User: The target is a putative restriction endonuclease domain-containing protein from Bacteroidota.

Target sequence: MSTTVALSEYEIERGKPMPDKNHAFIQENLLFLIKLMYREKYRVLPEVNLDLPVRERIPDLAIYPMMKFVPDENEIRMKQAPLCAIEILSAKQDLSELMTKRAEYFTGGVLSYWLVLPALYTIYVFSSPTEYQIFSGKDKLYDAKLDIELNLEEVFQ

Starting binder: MASERIRELVEKYSDASGFSDAEEMEKVISELLEAYPNTNDKEVRRQINSLIRLWMRLEDKLQ

Predicted starting complex, target first:
Amino acid sequence: MSTTVALSEYEIERGKPMPDKNHAFIQENLLFLIKLMYREKYRVLPEVNLDLPVRERIPDLAIYPMMKFVPDENEIRMKQAPLCAIEILSAKQDLSELMTKRAEYFTGGVLSYWLVLPALYTIYVFSSPTEYQIFSGKDKLYDAKLDIELNLEEVFQ
Amino acid sequence: MASERIRELVEKYSDASGFSDAEEMEKVISELLEAYPNTNDKEVRRQINSLIRLWMRLEDKLQ
């Protein structure tokens, strides 16, 4: 029997593989921690479609200035760029793809981009296309653009 | 030791300069991430991150 998995409609439409279990754990933890500590200042949206200049992208998480739920003002594609886009590397996903997304997000106007590498318990926080800081293991992550602190021990659990 | 082998890879690619080097490094990094998906060895993690940083520098240079 073949163990090769054909791309689902999700993967074809979104241009990324299905999230695996580790990806899901980390995505949930990041959403929870940022919402818990920063909900007065920021709105964290999972899986929103961004209308970037180069192409449409769907980051795992997007951090916006605080916004209220107003169902009459729905957007299928967000016209406003987020302050931060967060991408979590899934099993079988190419690292070069996430580096291409980095450039697209910054061209789109983000202030920062987080590249999360679950296998390494590591987050790269980019403040520009070429400037970044690395946080690993039990480090306290700090994003200077958004003034966000997170304990990585709480993220990678 | 795995960390010594990965350190040798970092040294091998310290002078990397072209598209074929960048492509080779990405494949090596992907293989390492599959081989060490949740390593407890801090030095292995550090060395893989060193290789990733070299690769990112090369990618930025090649733009």
């Amino acid at each position: 029997m073949s163990t090769t998995v054909a791309l689902s409609e999700y993967e074809i439409e979104r241009g990324k593989p299905m999230p695996d279990k580790n990806h899901a754990f980390i995505q949930e933890n990041l959403l929870f921690l940022i919402k818990l500590m920063y909900r007065e200042k920021y709105r964290v949206l999972p899986e929103v479609n961004l209308d970037l200049p180069v192409r449409e992208r769907i980051p795992d998480l997007a951090i916006y200035p605080m916004m209220k739920f107003v169902p009459d003002e729905n957007e299928i594609r967000m016209k406003q760029a987020p302050l931060c886009a967060i991408e979590i590397l899934s099993a079988k996903q190419d690292l070069s793809e996430l580096m291409t997304k980095r450039a697209e997000y910054f061209t789109g106007g983000v202030l920062s981009y987080w590249l999360v590498l679950p296998a390494l318990y590591t987050i790269y926080v980019f403040s520009s296309p070429t400037e970044y800081q690395i946080f690993s293991g039990k480090d306290k992550l700090y994003d200077a653009k958004l003034d966000i602190e997170l304990n990585l021990e709480e993220v990678f659990q | 030791m795995a960390s010594e082998r990965i350190r040798e890879l970092v040294e091998k690619y310290s002078d990397a300069s072209g598209f074929s080097d960048a492509e080779e490094m990405e494949k090596v990094i992907s293989e390492l991430l599959e081989a060490y998906p949740n390593t407890n060895d801090k030095e292995v993690r550090r060395q893989i991150n060193s290789l990733i940083r070299l690769w990112m520098r090369l990618e930025d240079k090649l733009q």

Expert: None of these binders has been made or tested, so all structures and binding effects are predictions.

User: Quick sanity check on the first trial, Trp55Tyr in the binder: gain, loss, or wash?

Expert: A predicted loss. Trp55, in the binder's third helix, lies against the target's Leu95, Ser96 and Met99. Tyrosine reaches only Leu95, so its smaller ring probably covers too little of this largely nonpolar patch.

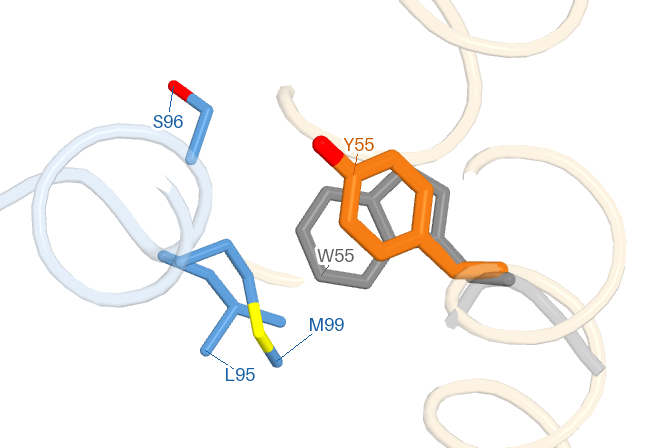
Trp55Tyr beside the target's Leu95, Ser96 and Met99, with the old side chain gray, the new one orange and target residues blue. Only one of the repeated predictions is pictured each time, with dashes for its possible hydrogen bonds; a bond that most other predictions lack is treated as absent in the text.

User: Hypothetically, would Asn49Leu make binding worse or better?

Expert: Far worse, as modelled. Asn49, also in helix 3, hydrogen-bonds to Thr122 and Tyr124 on a target strand. Leucine is similar in size but cannot form those bonds, which may be why no reliable binding arrangement emerges.

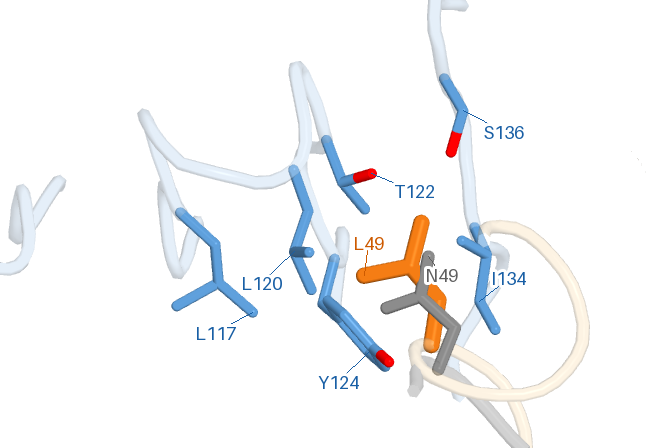
Asn49Leu, overlaid on the earlier pose, near the target's Thr122 and Tyr124.

User: Can you tell me whether Asn49Ser makes this a weaker binder?

Expert: Yes, much weaker in the prediction. Serine only grazes the target's Leu120, Thr122 and Tyr124. It is polar, but apparently too short to make asparagine's hydrogen bonds.

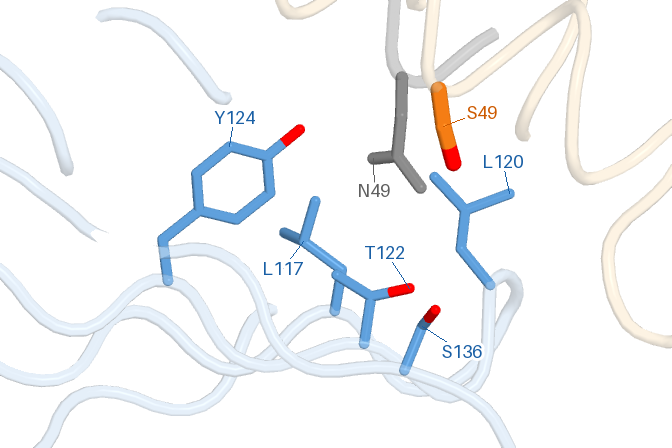
Asn49Ser near the target's Leu120, Thr122 and Tyr124.

User: Quick check on Pro37Leu: gain, loss, or wash?

Expert: A large predicted loss. Pro37, in a binder loop, only brushes the target's Ala119, yet the variant has no dependable placement. That contact explains little; perhaps proline's rigidity shapes the loop.

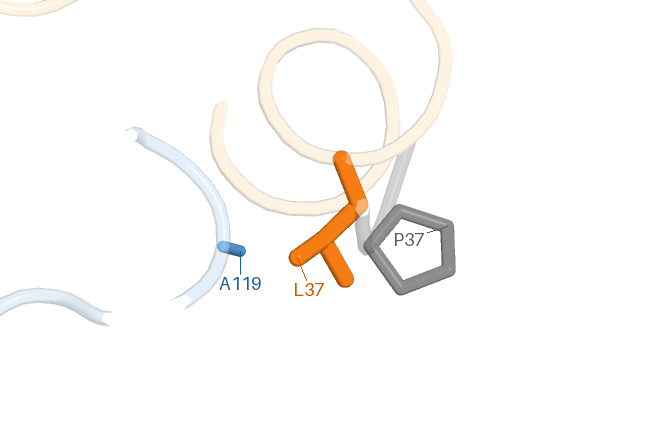
Pro37Leu, overlaid on the earlier pose, near the target's Ala119.

User: Would Leu33Lys make binding worse or better?

Expert: The predictions say far worse. Leu33, in helix 2, rests against the target's Leu120, and with lysine the binder finds no convincing position. A charge probably suits this greasy contact poorly.

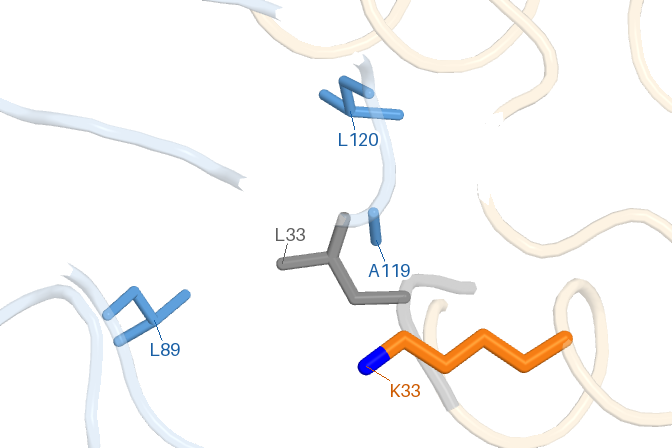
Leu33Lys, overlaid on the earlier pose, near the target's Leu89, Ala119 and Leu120.

User: I was wondering whether Trp55Val weakens binding.

Expert: Yes, it is predicted to be much weaker. Valine keeps no steady hold on tryptophan's patch, and the binder's Glu26 loses its hydrogen bonds to the target's Ser96. New contacts, including a salt bridge from binder Glu59 to target Arg102, evidently fail to compensate.

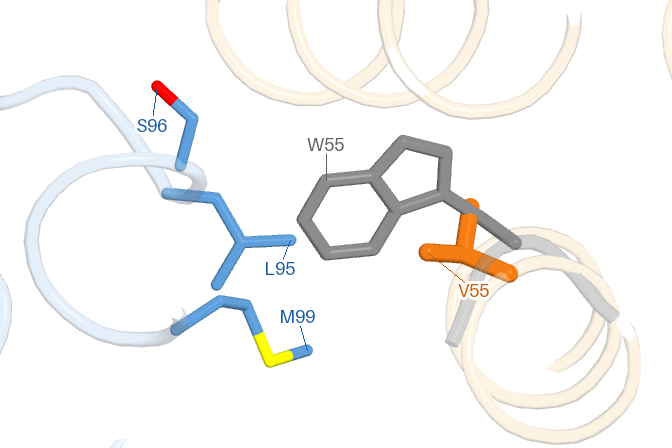
Trp55Val beside the target's Leu95, Ser96 and Met99.

User: And Trp55Ser: gain, loss, or wash?

Expert: A large computed loss. Serine also falls out of steady contact, and the same salt bridge appears. Small side chains seem inadequate here, whether polar or nonpolar.

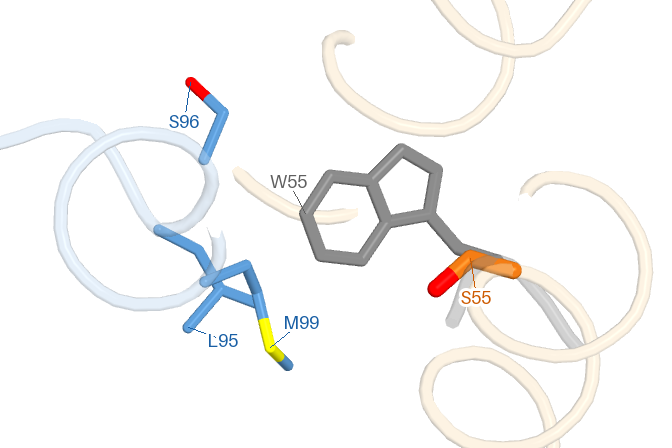
Trp55Ser beside the target's Leu95, Ser96 and Met99.

User: Hypothetically, is binding worse or better with Met56Ile?

Expert: Better, as predicted, and this becomes the template, the design that further substitutions build on. Met56 in helix 3 touches the target's Met99, Tyr124, Phe126 and Tyr132, and isoleucine keeps all but Phe126. The contacts alone don't explain the gain, though a stiffer side chain may cost less to fix in place.

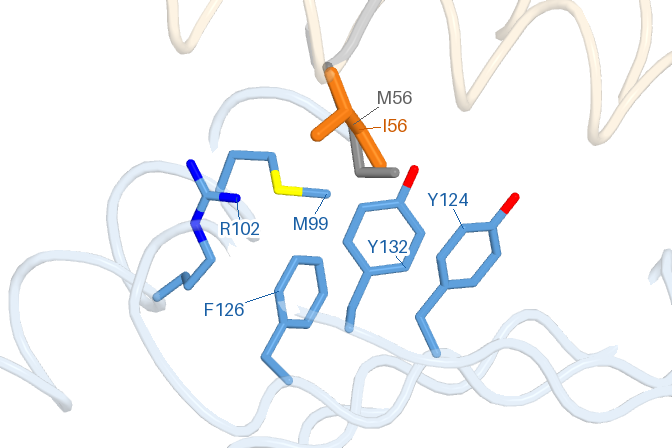
Met56Ile among the target's Met99, Tyr124, Phe126 and Tyr132.

User: Does Leu33Asp make it a weaker binder?

Expert: Yes, weaker in the model. The binder shifts, and position 33 leaves the target's Leu120 to hydrogen-bond with Ser96 and the Leu95 backbone, close to the like charge of Asp94. The binder's Glu26 loses its own bonds to Ser96. As with lysine, a charge seems a poor replacement for the nonpolar contact.

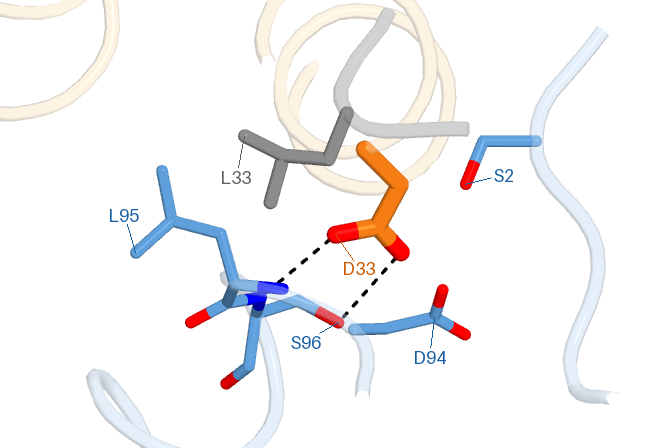
Leu33Asp near the target's Asp94, Leu95 and Ser96, with the old binder overlaid on the new pose.

User: Quick check on Glu26Leu + Thr39Lys + Asp60Val: gain, loss, or wash?

Expert: A predicted gain, and all three enter the template. In helix 2, Glu26 hydrogen-bonds to the target's Ser96 but sits near the negative Asp94; leucine removes that repulsion and lies against Asp94 and Leu95. In the loop, Lys39 trades threonine's backbone hydrogen bond with target Ala119 for packing against Ala119 and Leu120. In helix 3, Val60 gives up a salt bridge to target Arg102. This trial cannot apportion the credit.

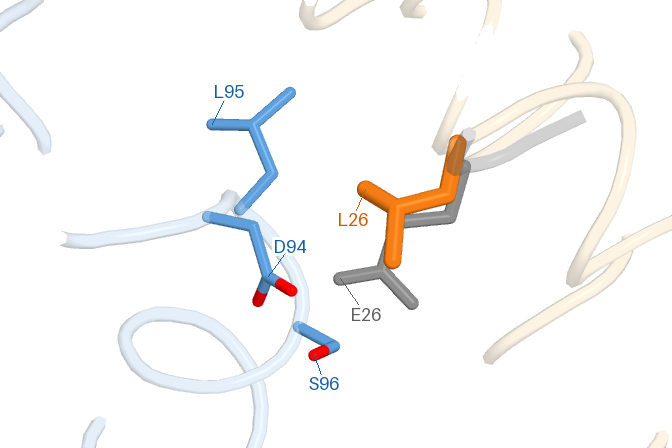
Glu26Leu beside the target's Asp94, Leu95 and Ser96.

User: Would reverting with Val60Asp make binding worse or better?

Expert: Neither, by prediction, so Val60 stays. Valine only skims the target's Met99, Arg102 and Thr130, while aspartate restores the Arg102 salt bridge to no clear benefit. The preceding gain therefore probably comes from Leu26, Lys39 or both.

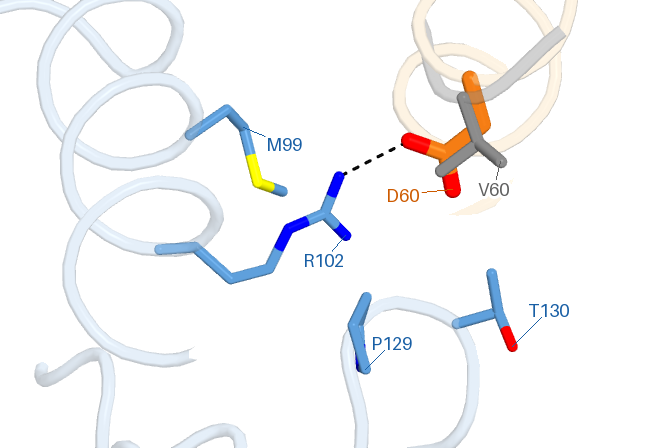
Val60Asp near the target's Met99, Arg102 and Thr130.

User: Can you tell me whether Ile29Lys weakens binding?

Expert: Yes, greatly, as modelled. Ile29 in helix 2 lightly touches the target's Leu95. Lysine instead hydrogen-bonds to the target's Ala119 backbone in a shifted pose, where the binder's Leu26 and Leu33 lose their packing. The charge probably disrupts this nonpolar face of the helix.

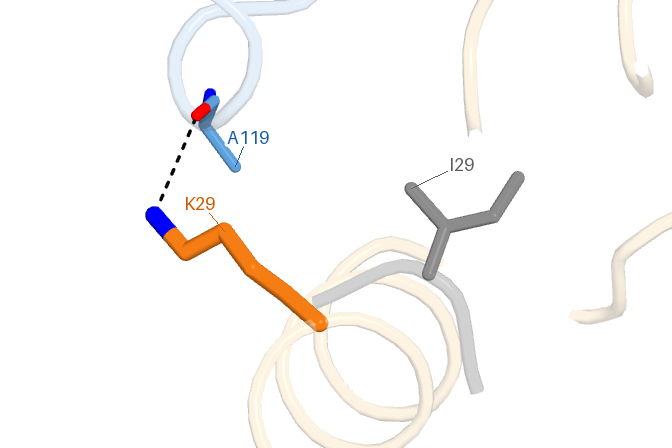
Ile29Lys near the target's Ala119, with the old binder overlaid on the new pose.

User: Leu26Met + Ile48Leu + Asn49His: gain, loss, or wash?

Expert: A large predicted loss. Met26 moves from the target's Asp94 to Ser96 while keeping Leu95, Leu48 in helix 3 retains Leu120, and His49 still hydrogen-bonds to Thr122 and Tyr124. However, the binder's Trp55 loses Leu95 and Ser96. The bulkier histidine might displace the helix, but no substitution is isolated.

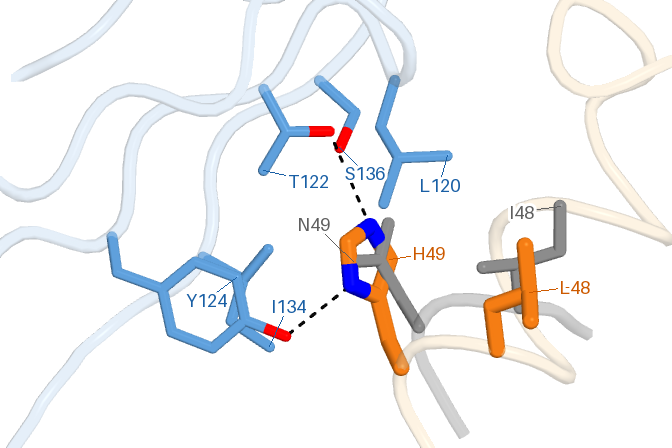
Asn49His and Ile48Leu near the target's Leu120, Thr122, Tyr124 and Ile134.

User: Hypothetically, would Arg53Tyr make binding worse or better?

Expert: Worse, in the prediction. Arg53 in helix 3 lies across the target's Tyr132 and Ile134. Tyrosine keeps Ile134 and gains a backbone hydrogen bond to Tyr124, but loses Tyr132, and the binder's Leu26 comes away from Asp94 and Leu95. A long, flexible chain may fit these strands better than a rigid ring.

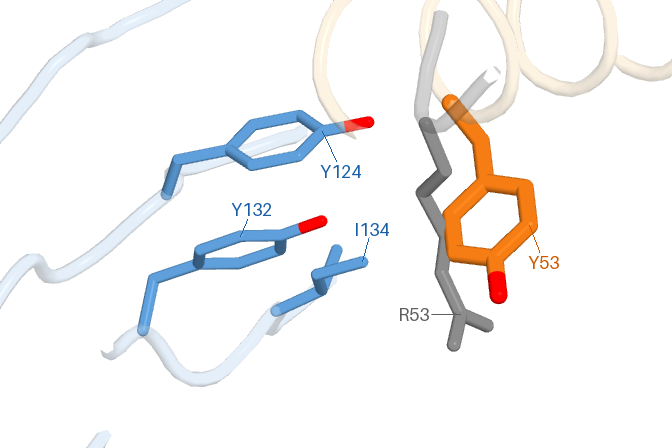
Arg53Tyr beside the target's Tyr124, Tyr132 and Ile134.

User: Does Asn49Ser weaken the current template?

Expert: Yes, the predicted loss is large here too. Serine again misses the hydrogen bonds to the target's Thr122 and Tyr124, and the binder's Lys39 and Asn40 lose their contacts with Leu120 and Tyr121. The improvements elsewhere do not appear to make asparagine dispensable.

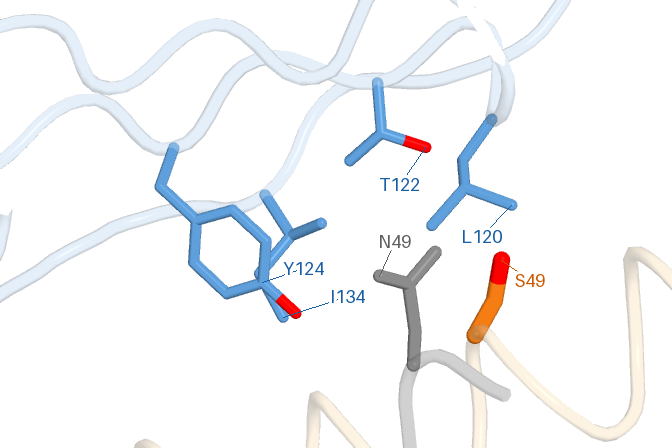
Asn49Ser near the target's Leu120, Thr122 and Tyr124.

User: Quick check on Asn49Ser + Trp55Phe + Ile56Met: gain, loss, or wash?

Expert: A large computed loss. Ser49 lacks the hydrogen bonds, Phe55 keeps the target's Leu95 and Met99 but not Ser96, and Met56 keeps Met99 and Tyr124 but not Tyr132. Asn49Ser alone costs heavily, so this says little about phenylalanine.

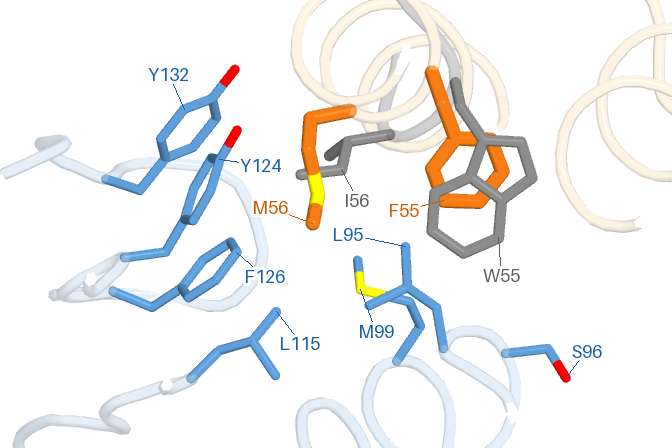
Ile56Met and Trp55Phe near the target's Leu95, Ser96, Met99, Tyr124 and Tyr132.

User: Would Ile29Leu make binding worse or better?

Expert: Neither, as modelled, so Ile29 stays. Leucine sits more firmly against the target's Leu95, which the binder's Leu33 now also reaches. Given the lysine result, staying nonpolar seems to matter more here than exact shape.

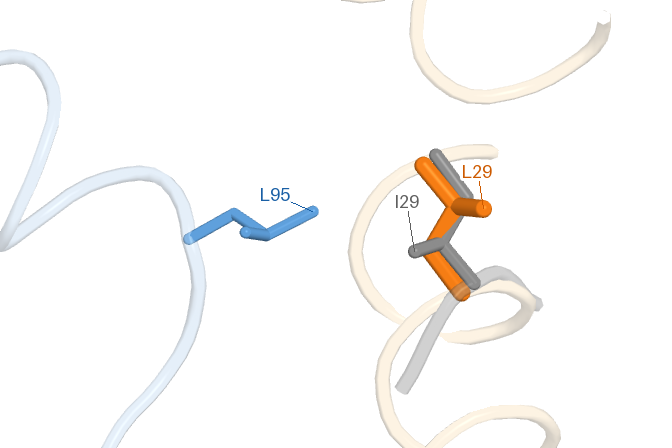
Ile29Leu beside the target's Leu95.

User: I was wondering whether Leu26Phe + Ile48Phe + Arg53Gln makes a weaker binder.

Expert: Yes, a much weaker one by prediction. Phe26 trades the target's Leu95 for Ser96, Phe48 stays on Leu120, and Gln53 leaves Ile134, touches Tyr124 and hydrogen-bonds to Tyr132. The new rings may be too bulky, but these contacts don't single out a cause.

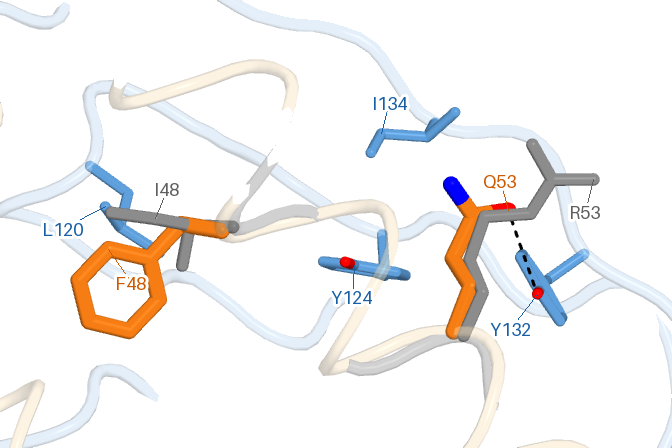
Arg53Gln and Ile48Phe near the target's Leu120, Tyr124, Tyr132 and Ile134.

User: And Glu59Phe: gain, loss, or wash?

Expert: A predicted gain, and it joins the template. Glu59 has no steady target contact, whereas phenylalanine settles against the target's Ser96 and Met99. Sitting one helical turn from the binder's Trp55, it probably extends the nonpolar cover of the same patch.

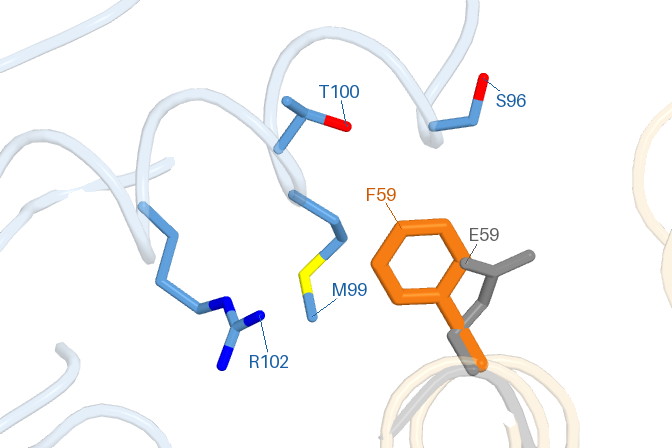
Glu59Phe near the target's Ser96, Met99, Thr100 and Arg102.

User: Which design comes out best overall?

Expert: The one carrying Glu26Leu + Thr39Lys + Met56Ile + Glu59Phe + Asp60Val. It is predicted to bind far better than the starting design, and its modelled interface is confident.

Final sequence: MASERIRELVEKYSDASGFSDAEEMLKVISELLEAYPNKNDKEVRRQINSLIRLWIRLFVKLQ

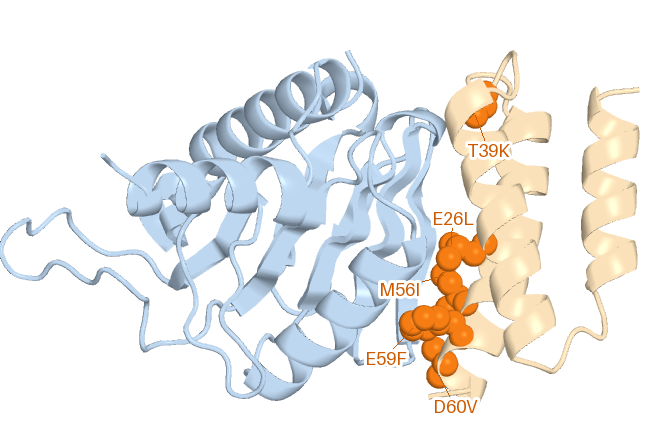
The whole final complex, with the target pale blue, the binder pale orange and side chains that differ from the start as orange spheres.

User: So what does this target want from a binder?

Expert: The predictions favor broad nonpolar cover around a precise polar contact. On the binder's helix 3, that means large aromatics, Trp55 and Phe59, over the target's Leu95, Ser96 and Met99, with Ile56 against Met99, Tyr124 and Tyr132. Asn49 supplies the hydrogen bonds to the target's Thr122 and Tyr124, and the long Arg53 spans Tyr132 and Ile134.

On helix 2, they favor aliphatic side chains at 29 and 33, facing the target's Leu95 and Leu120. The binder's Leu26 and Lys39 are favored as a pair, with their separate contributions unknown.

They disfavor smaller residues at 55, serine or leucine at 49, charges at 29 or 33, tyrosine at 53 and leucine in place of the loop's Pro37. A salt bridge from position 60 to the target's Arg102 brings no clear predicted benefit.